Biochemist: The target is a FlgN family protein from Marinitoga.

Target sequence: MPDINIKQIIHEELNILVDLFYFMEKLKNGILNNEDVKSLNYHLSKISEKSLELSKLEKQRIRIFEETSKMYNLKNTLNAFIDFFSKTDREVSDELKKMSEILLDISSTNETLKELLKTKLEYNDILIKLYKEPNNIPVYNKNGGYKNLIPNSGANWQG

Starting minibinder: DDDDDDDDDDEDESEEEREERINAIFKRFGGSPSELIFNFLAEWYSELLKLARSGGDVDEEDYEELEESYEEAARRERAFREAVEDDDD

Predicted structure:
Amino acid sequence: MPDINIKQIIHEELNILVDLFYFMEKLKNGILNNEDVKSLNYHLSKISEKSLELSKLEKQRIRIFEETSKMYNLKNTLNAFIDFFSKTDREVSDELKKMSEILLDISSTNETLKELLKTKLEYNDILIKLYKEPNNIPVYNKNGGYKNLIPNSGANWQG
Amino acid sequence: DDDDDDDDDDEDESEEEREERINAIFKRFGGSPSELIFNFLAEWYSELLKLARSGGDVDEEDYEELEESYEEAARRERAFREAVEDDDD
Repeated sequence: MPDINIKQIIHEELNILVDLFYFMEKLKNGILNNEDVKSLNYHLSKISEKSLELSKLEKQRIRIFEETSKMYNLKNTLNAFIDFFSKTDREVSDELKKMSEILLDISSTNETLKELLKTKLEYNDILIKLYKEPNNIPVYNKNGGYKNLIPNSGANWQG
Repeated sequence: DDDDDDDDDDEDESEEEREERINAIFKRFGGSPSELIFNFLAEWYSELLKLARSGGDVDEEDYEELEESYEEAARRERAFREAVEDDDD
């Protein structure tokens, strides 16, 4: 019989994952709405805070799952625990299924975030080139001596 | 007209395929969803720092705050991994 302690841990872990997903959606919407970097950092900091809370609960769950796996000869996989608890505590099994669903949503939103951030970086790079290369940063650097030794103009320039 | 909307060659993921992806994600992180999120955080902060360095709308104070946020996130991930290793004996 699974312990009531594991039921509380899974329930709390699921709630934090839902909060994490919410803040990831806020980050996504922030990028789509062209929020500045300070606003995007605020959303990231919230995700970081929730990730730390999650990691503390996960330490407890990981230990309990490891003990349960050894005791009942289970594979240490989410499906094995869903199946085990479906026979011993249906509520825990149902919450583990919900946890698997939210992990999919988190993974999918991360893939979207990667593409959005790449697009924003490309756009920002275009703006930087337009703003910072108005004329002359390469020209200033040319005086130093990085150069180019002059191509052999007598040898290869024919026209 | 609704018959045209019933096209079944939709590329949408089945529930079984969705569960297999979840199990792969869960297994990859050793049963620790927070490691998945820490990896995402590291990647997201890295890209945001690139934005800040390229001279987007970020002043020096916001850049320093972003660096501190990144270092704090990295410290939290490392402390988590070290605490797990301390119970090895």

Structural biologist: All the structures and binding effects we discuss are computed predictions, not measurements.

Biochemist: The first step changes the binder by E43K/S69T. What happens?

Structural biologist: It is predicted to bind more weakly, so the start remains the working design. Binder E43 forms a salt bridge with target K114, while S69 only grazes target N41. A lysine facing K114 could be repelled, but the variant has no reliable pose to check this against.

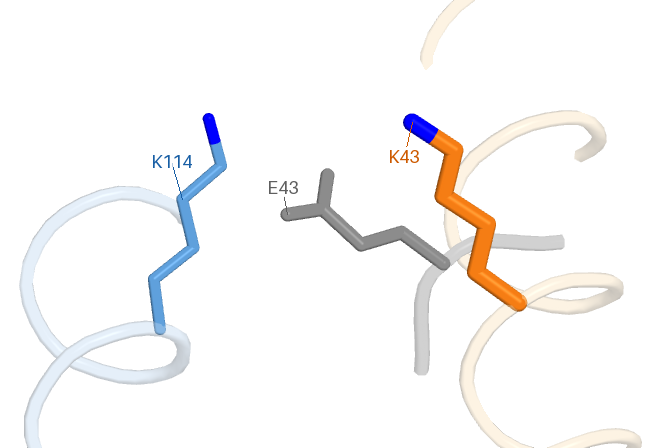
E43K near target K114, with the variant overlaid on the earlier pose, the old side chain gray, the new orange and target residues blue. The close-ups each come from a single predicted structure, whose polar contacts are dashed; only those that persist from model to model count as bonds in the text.

Biochemist: What about F38I/L41A/L48T?

Structural biologist: Predicted affinity falls sharply. These residues sit in the binder's second helix, where F38 rests on target S51 and S55, L41 on I47 and S48, and L48 on V37, L40 and N41. Shrinking them together probably removes too much nonpolar surface, though the new pose is uncertain.

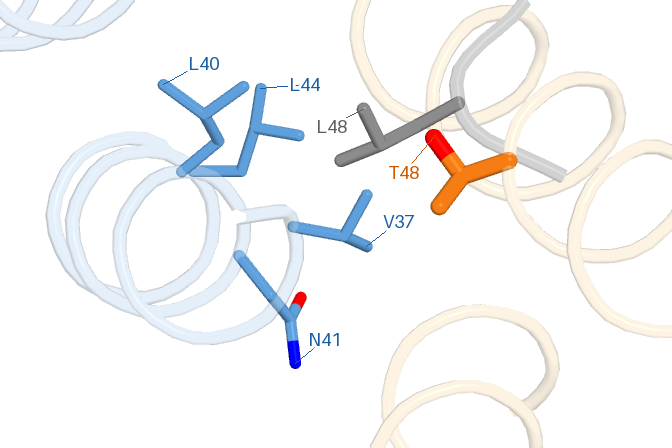
L48T overlaid on the earlier pose, with target V37, L40, N41 and L44.

Biochemist: And L51D/L66R?

Structural biologist: That is predicted to bind much more weakly, again without a trustworthy pose. Binder L51 lies against target K120, L121 and N124, and L66, in the third helix, against target N41. Partly burying charges where leucines sat could be costly, but either change might be responsible.

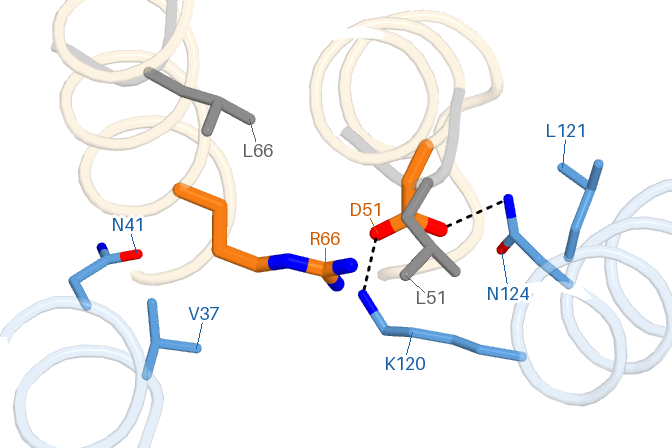
L51D and L66R with target V37, N41, K120, L121 and N124.

Biochemist: How does G30A/A74V fare?

Structural biologist: Predicted affinity rises, and this becomes the working design. Binder G30, in the loop after the first helix, has no stable target contact, and alanine only brushes target I62. Position 74, in the third helix, has none before or after. The contacts don't explain the gain; a stiffer loop or better internal packing might.

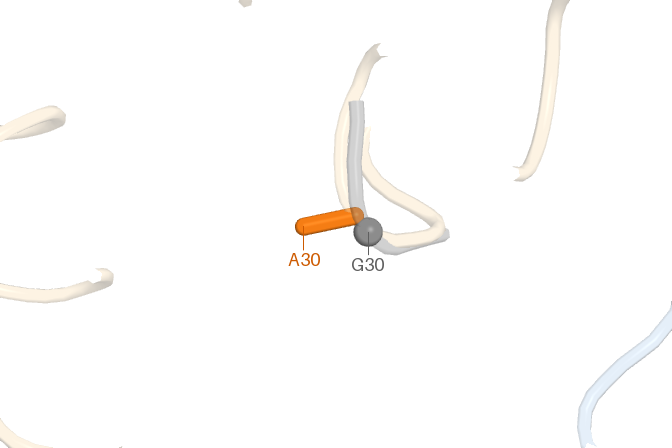
G30A, with no target residue near enough to be drawn.

Biochemist: With those carried forward, what does I22L/L66E do?

Structural biologist: Predicted affinity drops steeply. Binder I22, in the first helix, sits on target S100 and L104, and L66 on target N41. Leucine alters the side chain's branching at one site and glutamate brings charge to the other, but the model cannot place this variant with confidence, so the cause stays open.

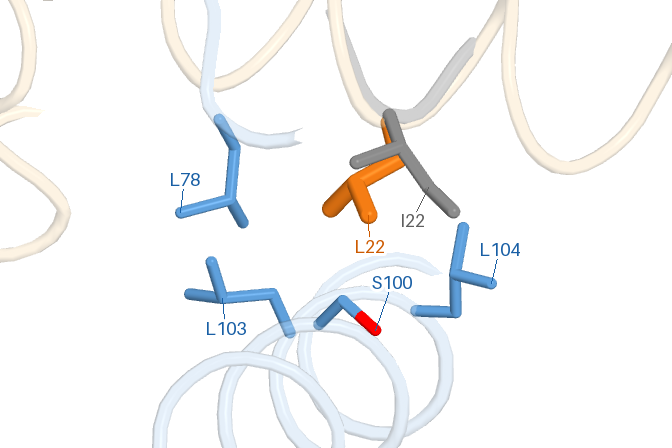
I22L with target L78, S100, L103 and L104.

Biochemist: Next is I37F/E43Q/D62N.

Structural biologist: Predicted affinity is essentially unchanged, and the working design stays. Binder I37 touches target S51, and phenylalanine extends that to L20, M24, I47, L54 and I106. Meanwhile Q43 gives up the salt bridge to target K114, and N62 loses a faint contact with K38. Gains and losses may cancel. Evidently the model can do without that bridge here.

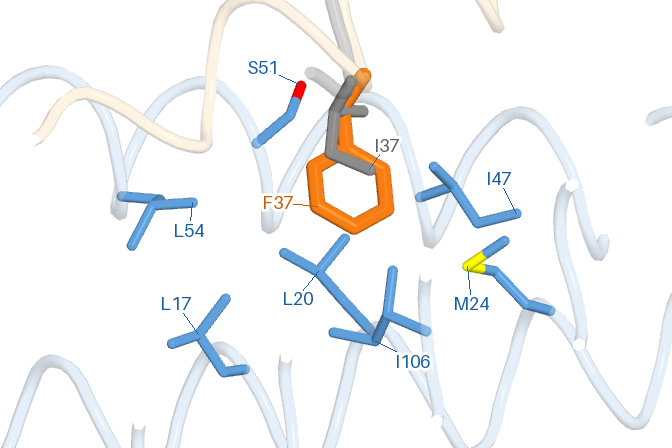
I37F with target L17, L20, M24, I47, S51, L54 and I106.

Biochemist: What comes of R21F/D62N?

Structural biologist: The variant is predicted to bind more weakly. Binder R21 lies along target L104, whereas phenylalanine only skims S107, and neighboring binder I22 loses target S100. Position 62 stays marginal at target K38. A rigid ring may fit less well than arginine's flexible chain, though R21F is not tested alone.

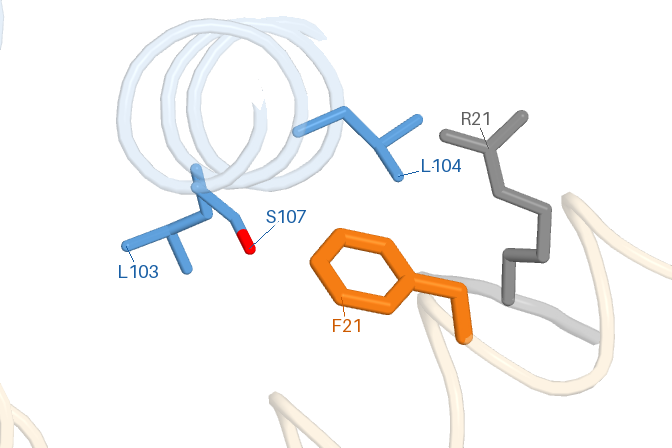
R21F with target L103, L104 and S107.

Biochemist: And S34A/R76E?

Structural biologist: Predicted affinity falls. Binder A34 keeps the packing on target L54 and S55 and the backbone hydrogen bond to E58, but loses serine's side-chain bond to E58. In the third helix, E76 still touches target L52 but lacks arginine's hydrogen bonds to S48. Both changes remove a donor, and either could matter.

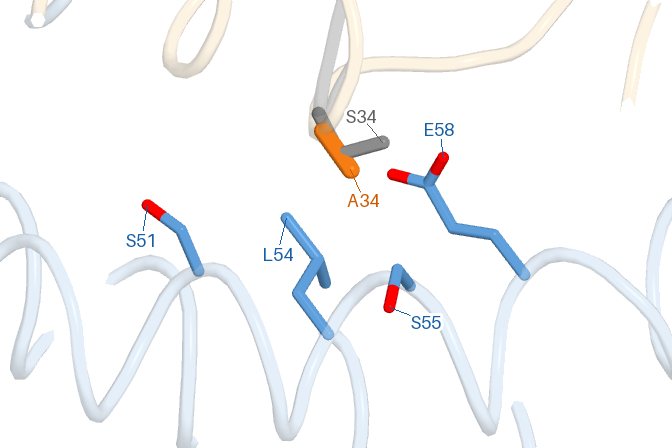
S34A with target S51, L54, S55 and E58.

Biochemist: What does F26R/K27E/F38I do?

Structural biologist: It is predicted to bind more tightly and becomes the working design. Binder F26, late in the first helix, rests on target R61 and L78. Arginine instead lies along L78, N79, I82, K97 and S100, hydrogen bonding to S100 and, backbone to backbone, with L78 and N79. E27 bonds to target N79, where K27 had no steady partner, and binder R18 gains a salt bridge to target D105.

I38 loses the contacts with target S51 and S55, so the gain plausibly comes from around the first helix. It also suggests F38I was not the main trouble in F38I/L41A/L48T.

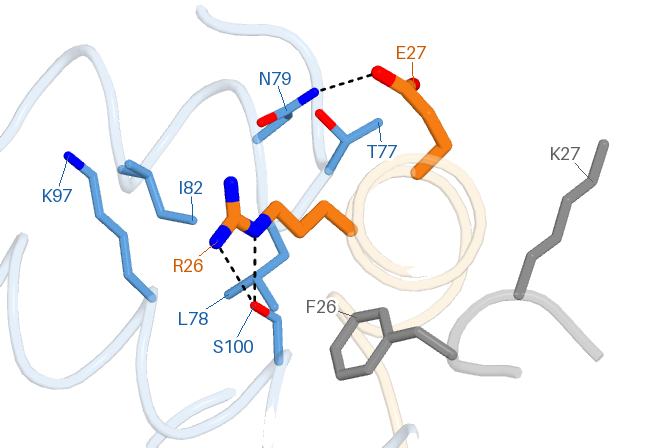
F26R and K27E with target T77, L78, N79, I82, K97 and S100, the earlier binder overlaid on the variant's pose.

Biochemist: From there, what about I37D/W44H?

Structural biologist: Predicted affinity falls a long way. Binder I37 packs against target L20, M24 and S51, while aspartate offers only a hydrogen bond to S51. Binder W44 contacts target L27, L44, I47, N110 and L113; histidine loses L27 and I47, reaches K114 and L117, and bonds to N110. Such polar groups probably pay more for shedding water in this nonpolar groove than their bonds return.

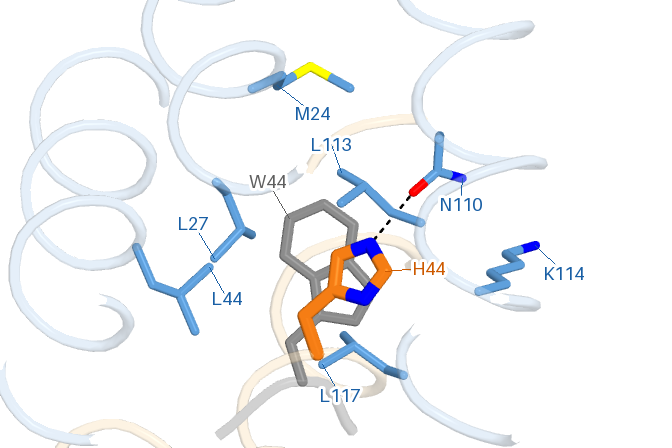
W44H with target M24, L27, L44, N110, L113, K114 and L117.

Biochemist: How about F29P/R76E?

Structural biologist: That is predicted to bind more weakly. The binder's loop residue F29 rests on target L103, whereas proline just brushes N76, T77 and L78. Binder R76 bonds to target S48 and S51 and touches L52, and glutamate holds none of these. R76E now appears in two weaker predictions, though never alone.

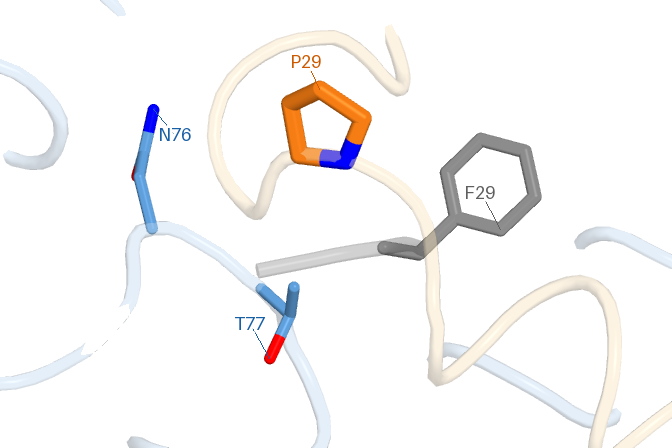
F29P with target N76 and T77, the earlier binder overlaid on the variant's pose.

Biochemist: And Y45S/V58M?

Structural biologist: Predicted affinity is far lower. Binder Y45 covers target L44, which serine hardly reaches, while loop position 58 touches target V37 with either side chain. Losing the ring may leave a gap at the interface or within the binder, although methionine could contribute too.

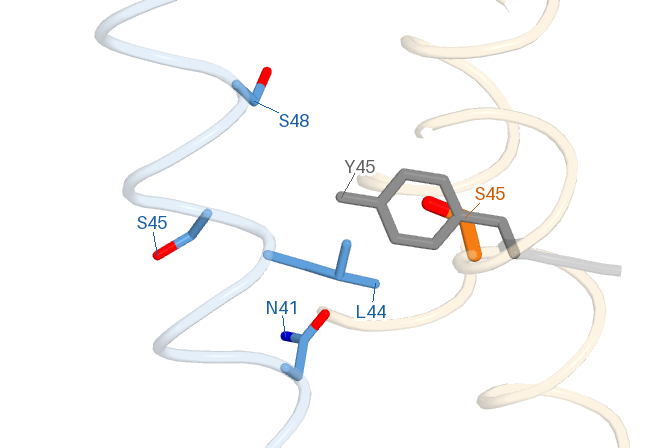
Y45S with target N41, L44, S45 and S48.

Biochemist: What happens with P33Q/I37N/L41F?

Structural biologist: The design is predicted to bind much more weakly. Binder P33, opening the second helix, touches target E58 and L103; glutamine gives up L103 but bonds to E58 and the S51 backbone. Binder F41 extends leucine's contact with target S48 to I47 and S51. N37, however, loses target L20, M24 and S51. As with aspartate, a polar residue at 37 is a likely culprit.

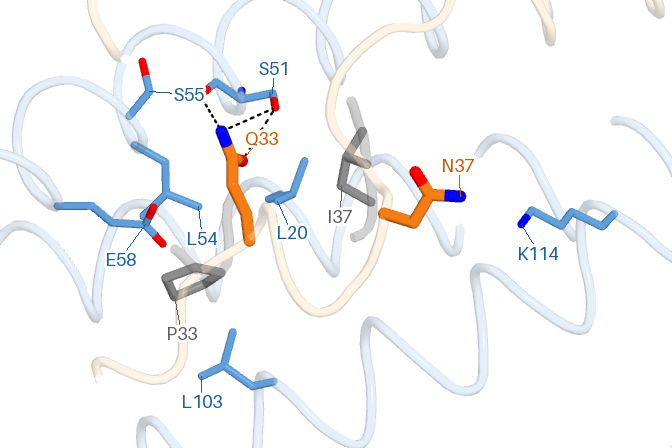
P33Q and I37N with target L20, S51, L54, S55, E58, L103 and K114.

Biochemist: Now I25K/G31S.

Structural biologist: Predicted affinity holds about level, so the working design stands. Binder I25 packs against target S100, L103 and L104, while lysine only grazes L104 and S107. S31 loses glycine's backbone bond to target R61, and binder R18 and R21 slip off target L104. Binder W44 gains a bond to target N110, but the contacts don't really explain why the losses cost so little.

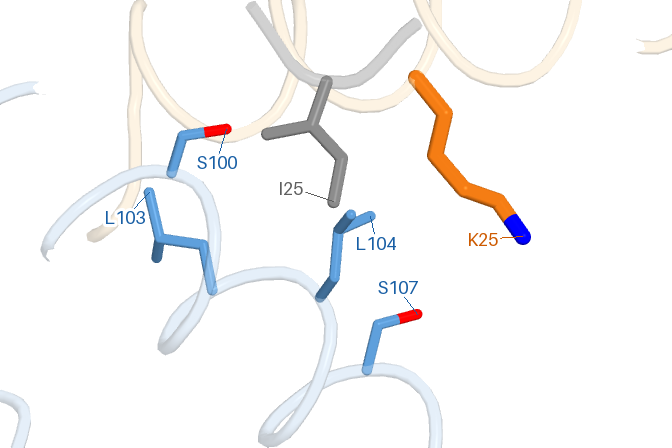
I25K with target S100, L103, L104 and S107.

Biochemist: What does W44L/E77L give?

Structural biologist: Predicted affinity rises, making this the working design. Leucine at binder position 44 keeps target L44 and L113, adds K114, and drops L27, I47 and N110. Nearby, binder I37 and F40 gain target I106, and F40 also gains S107. A smaller side chain that stays nonpolar, unlike histidine, may let the helix settle better. Position 77 has no steady target contact either way, but could help through the binder's fold.

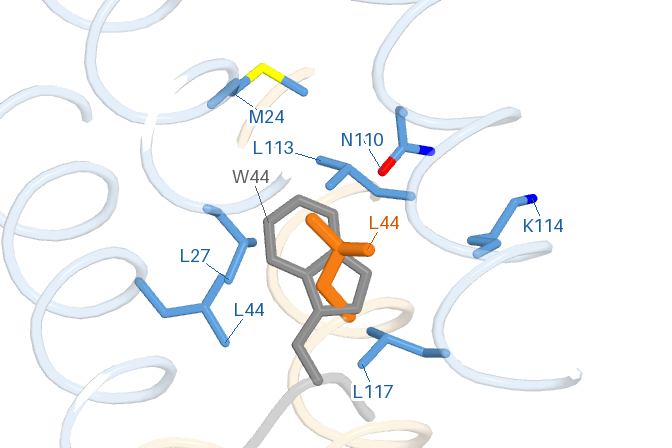
W44L with target M24, L27, L44, N110, L113, K114 and L117.

Biochemist: And L41A/L51F on top of that?

Structural biologist: It is predicted to bind more weakly. Binder L41 fits against target I47 and S48, while alanine merely skims target L44. F51 keeps leucine's contacts with target K120 and L121 and adds V37 and N124. That wider reach may not make up for a hollow at 41, or the ring may itself fit poorly.

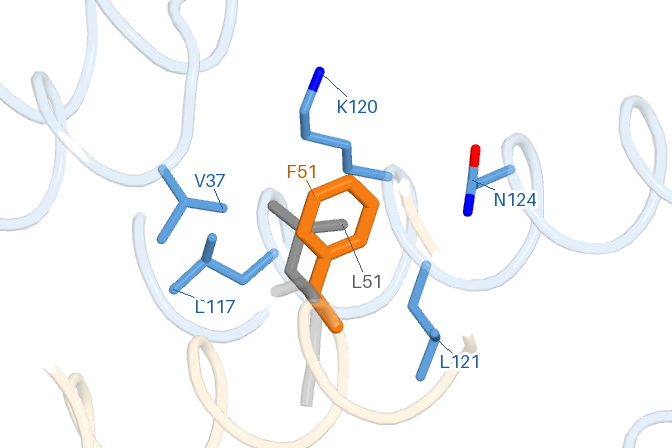
L51F with target V37, L117, K120, L121 and N124.

Biochemist: What about E27H/R76M?

Structural biologist: Predicted affinity declines. Binder H27 loses glutamate's hydrogen bond to target N79. M76 preserves the packing on target L52 but cannot replace arginine's bond to S51. Together with the R76E variants, this suggests that arginine's polar tip matters, though the change at 27 clouds the comparison.

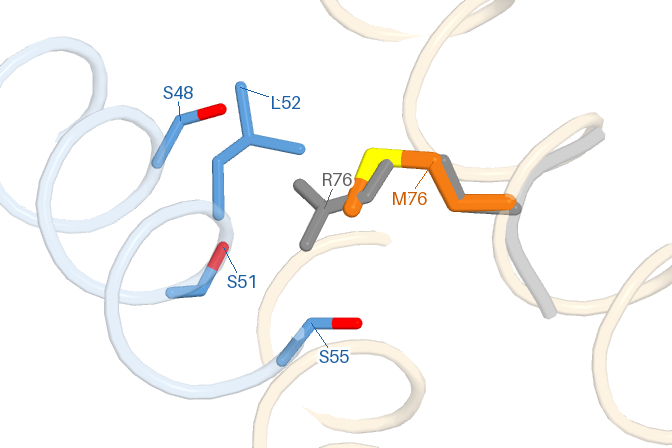
R76M with target S48, S51, L52 and S55.

Biochemist: And D8G/I22L/L66F?

Structural biologist: That is predicted to bind far more weakly. Position 8, in the binder's acidic tail, has no steady target contact either way. L22 keeps target L104 and adds S100 and E101, while F66 moves from target N41 to V37. Binder L48 loses target V37, perhaps crowded out by the ring, and other second-helix contacts go too. I22L always comes with a change at 66, so their effects cannot be separated.

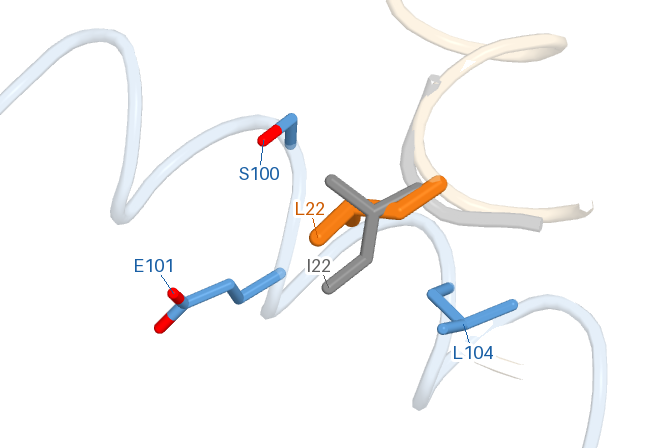
I22L with target S100, E101 and L104.

Biochemist: Which design comes out best overall?

Structural biologist: The one carrying G30A/A74V, F26R/K27E/F38I and W44L/E77L. It has a confidently modelled interface and is predicted to bind much more tightly than the start.

Final sequence: DDDDDDDDDDEDESEEEREERINAIRERFAGSPSELIINFLAELYSELLKLARSGGDVDEEDYEELEESYEEAVRRLRAFREAVEDDDD

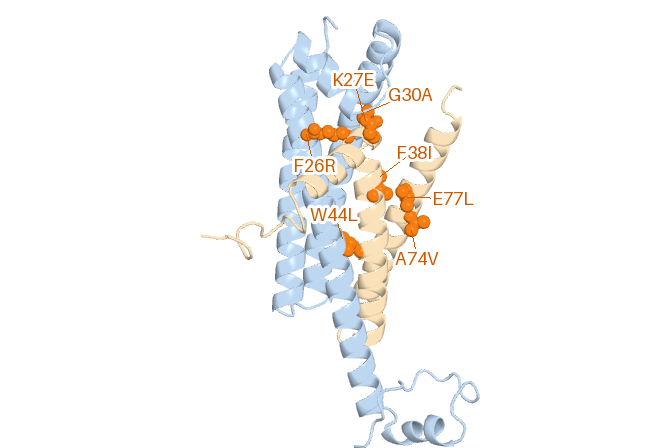
The whole final complex, with the target pale blue, the binder pale orange and side chains that differ from the start as orange spheres.

Biochemist: So what does this target want from a binder?

Structural biologist: The predictions favor a nonpolar helical face along the target's groove. Binder I37 meets target L20 and I106, F40 meets I106 and S107, and L41 meets I47. Binder L44 and Y45 cover target L44, while L48 and L51 continue toward V37 and L121. Fit seems to matter more than bulk, since the best design has leucine rather than tryptophan at 44.

Around that face, they favor hydrogen bonding partners: binder R26 and E27 at target S100 and N79, S34 at target E58, and R76 at target S51. Binder E43 pairs with target K114, although glutamine appears tolerated. The best design also keeps R21 and I22 on target L104, F29 in the loop and L66 against target N41.

The predictions argue against polar residues at binder position 37, small ones at 41 or 45, lysine at 43, charge at 51, and replacing I22, L66 or R76. Every step combines changes, so these are patterns across variants rather than effects isolated at single positions.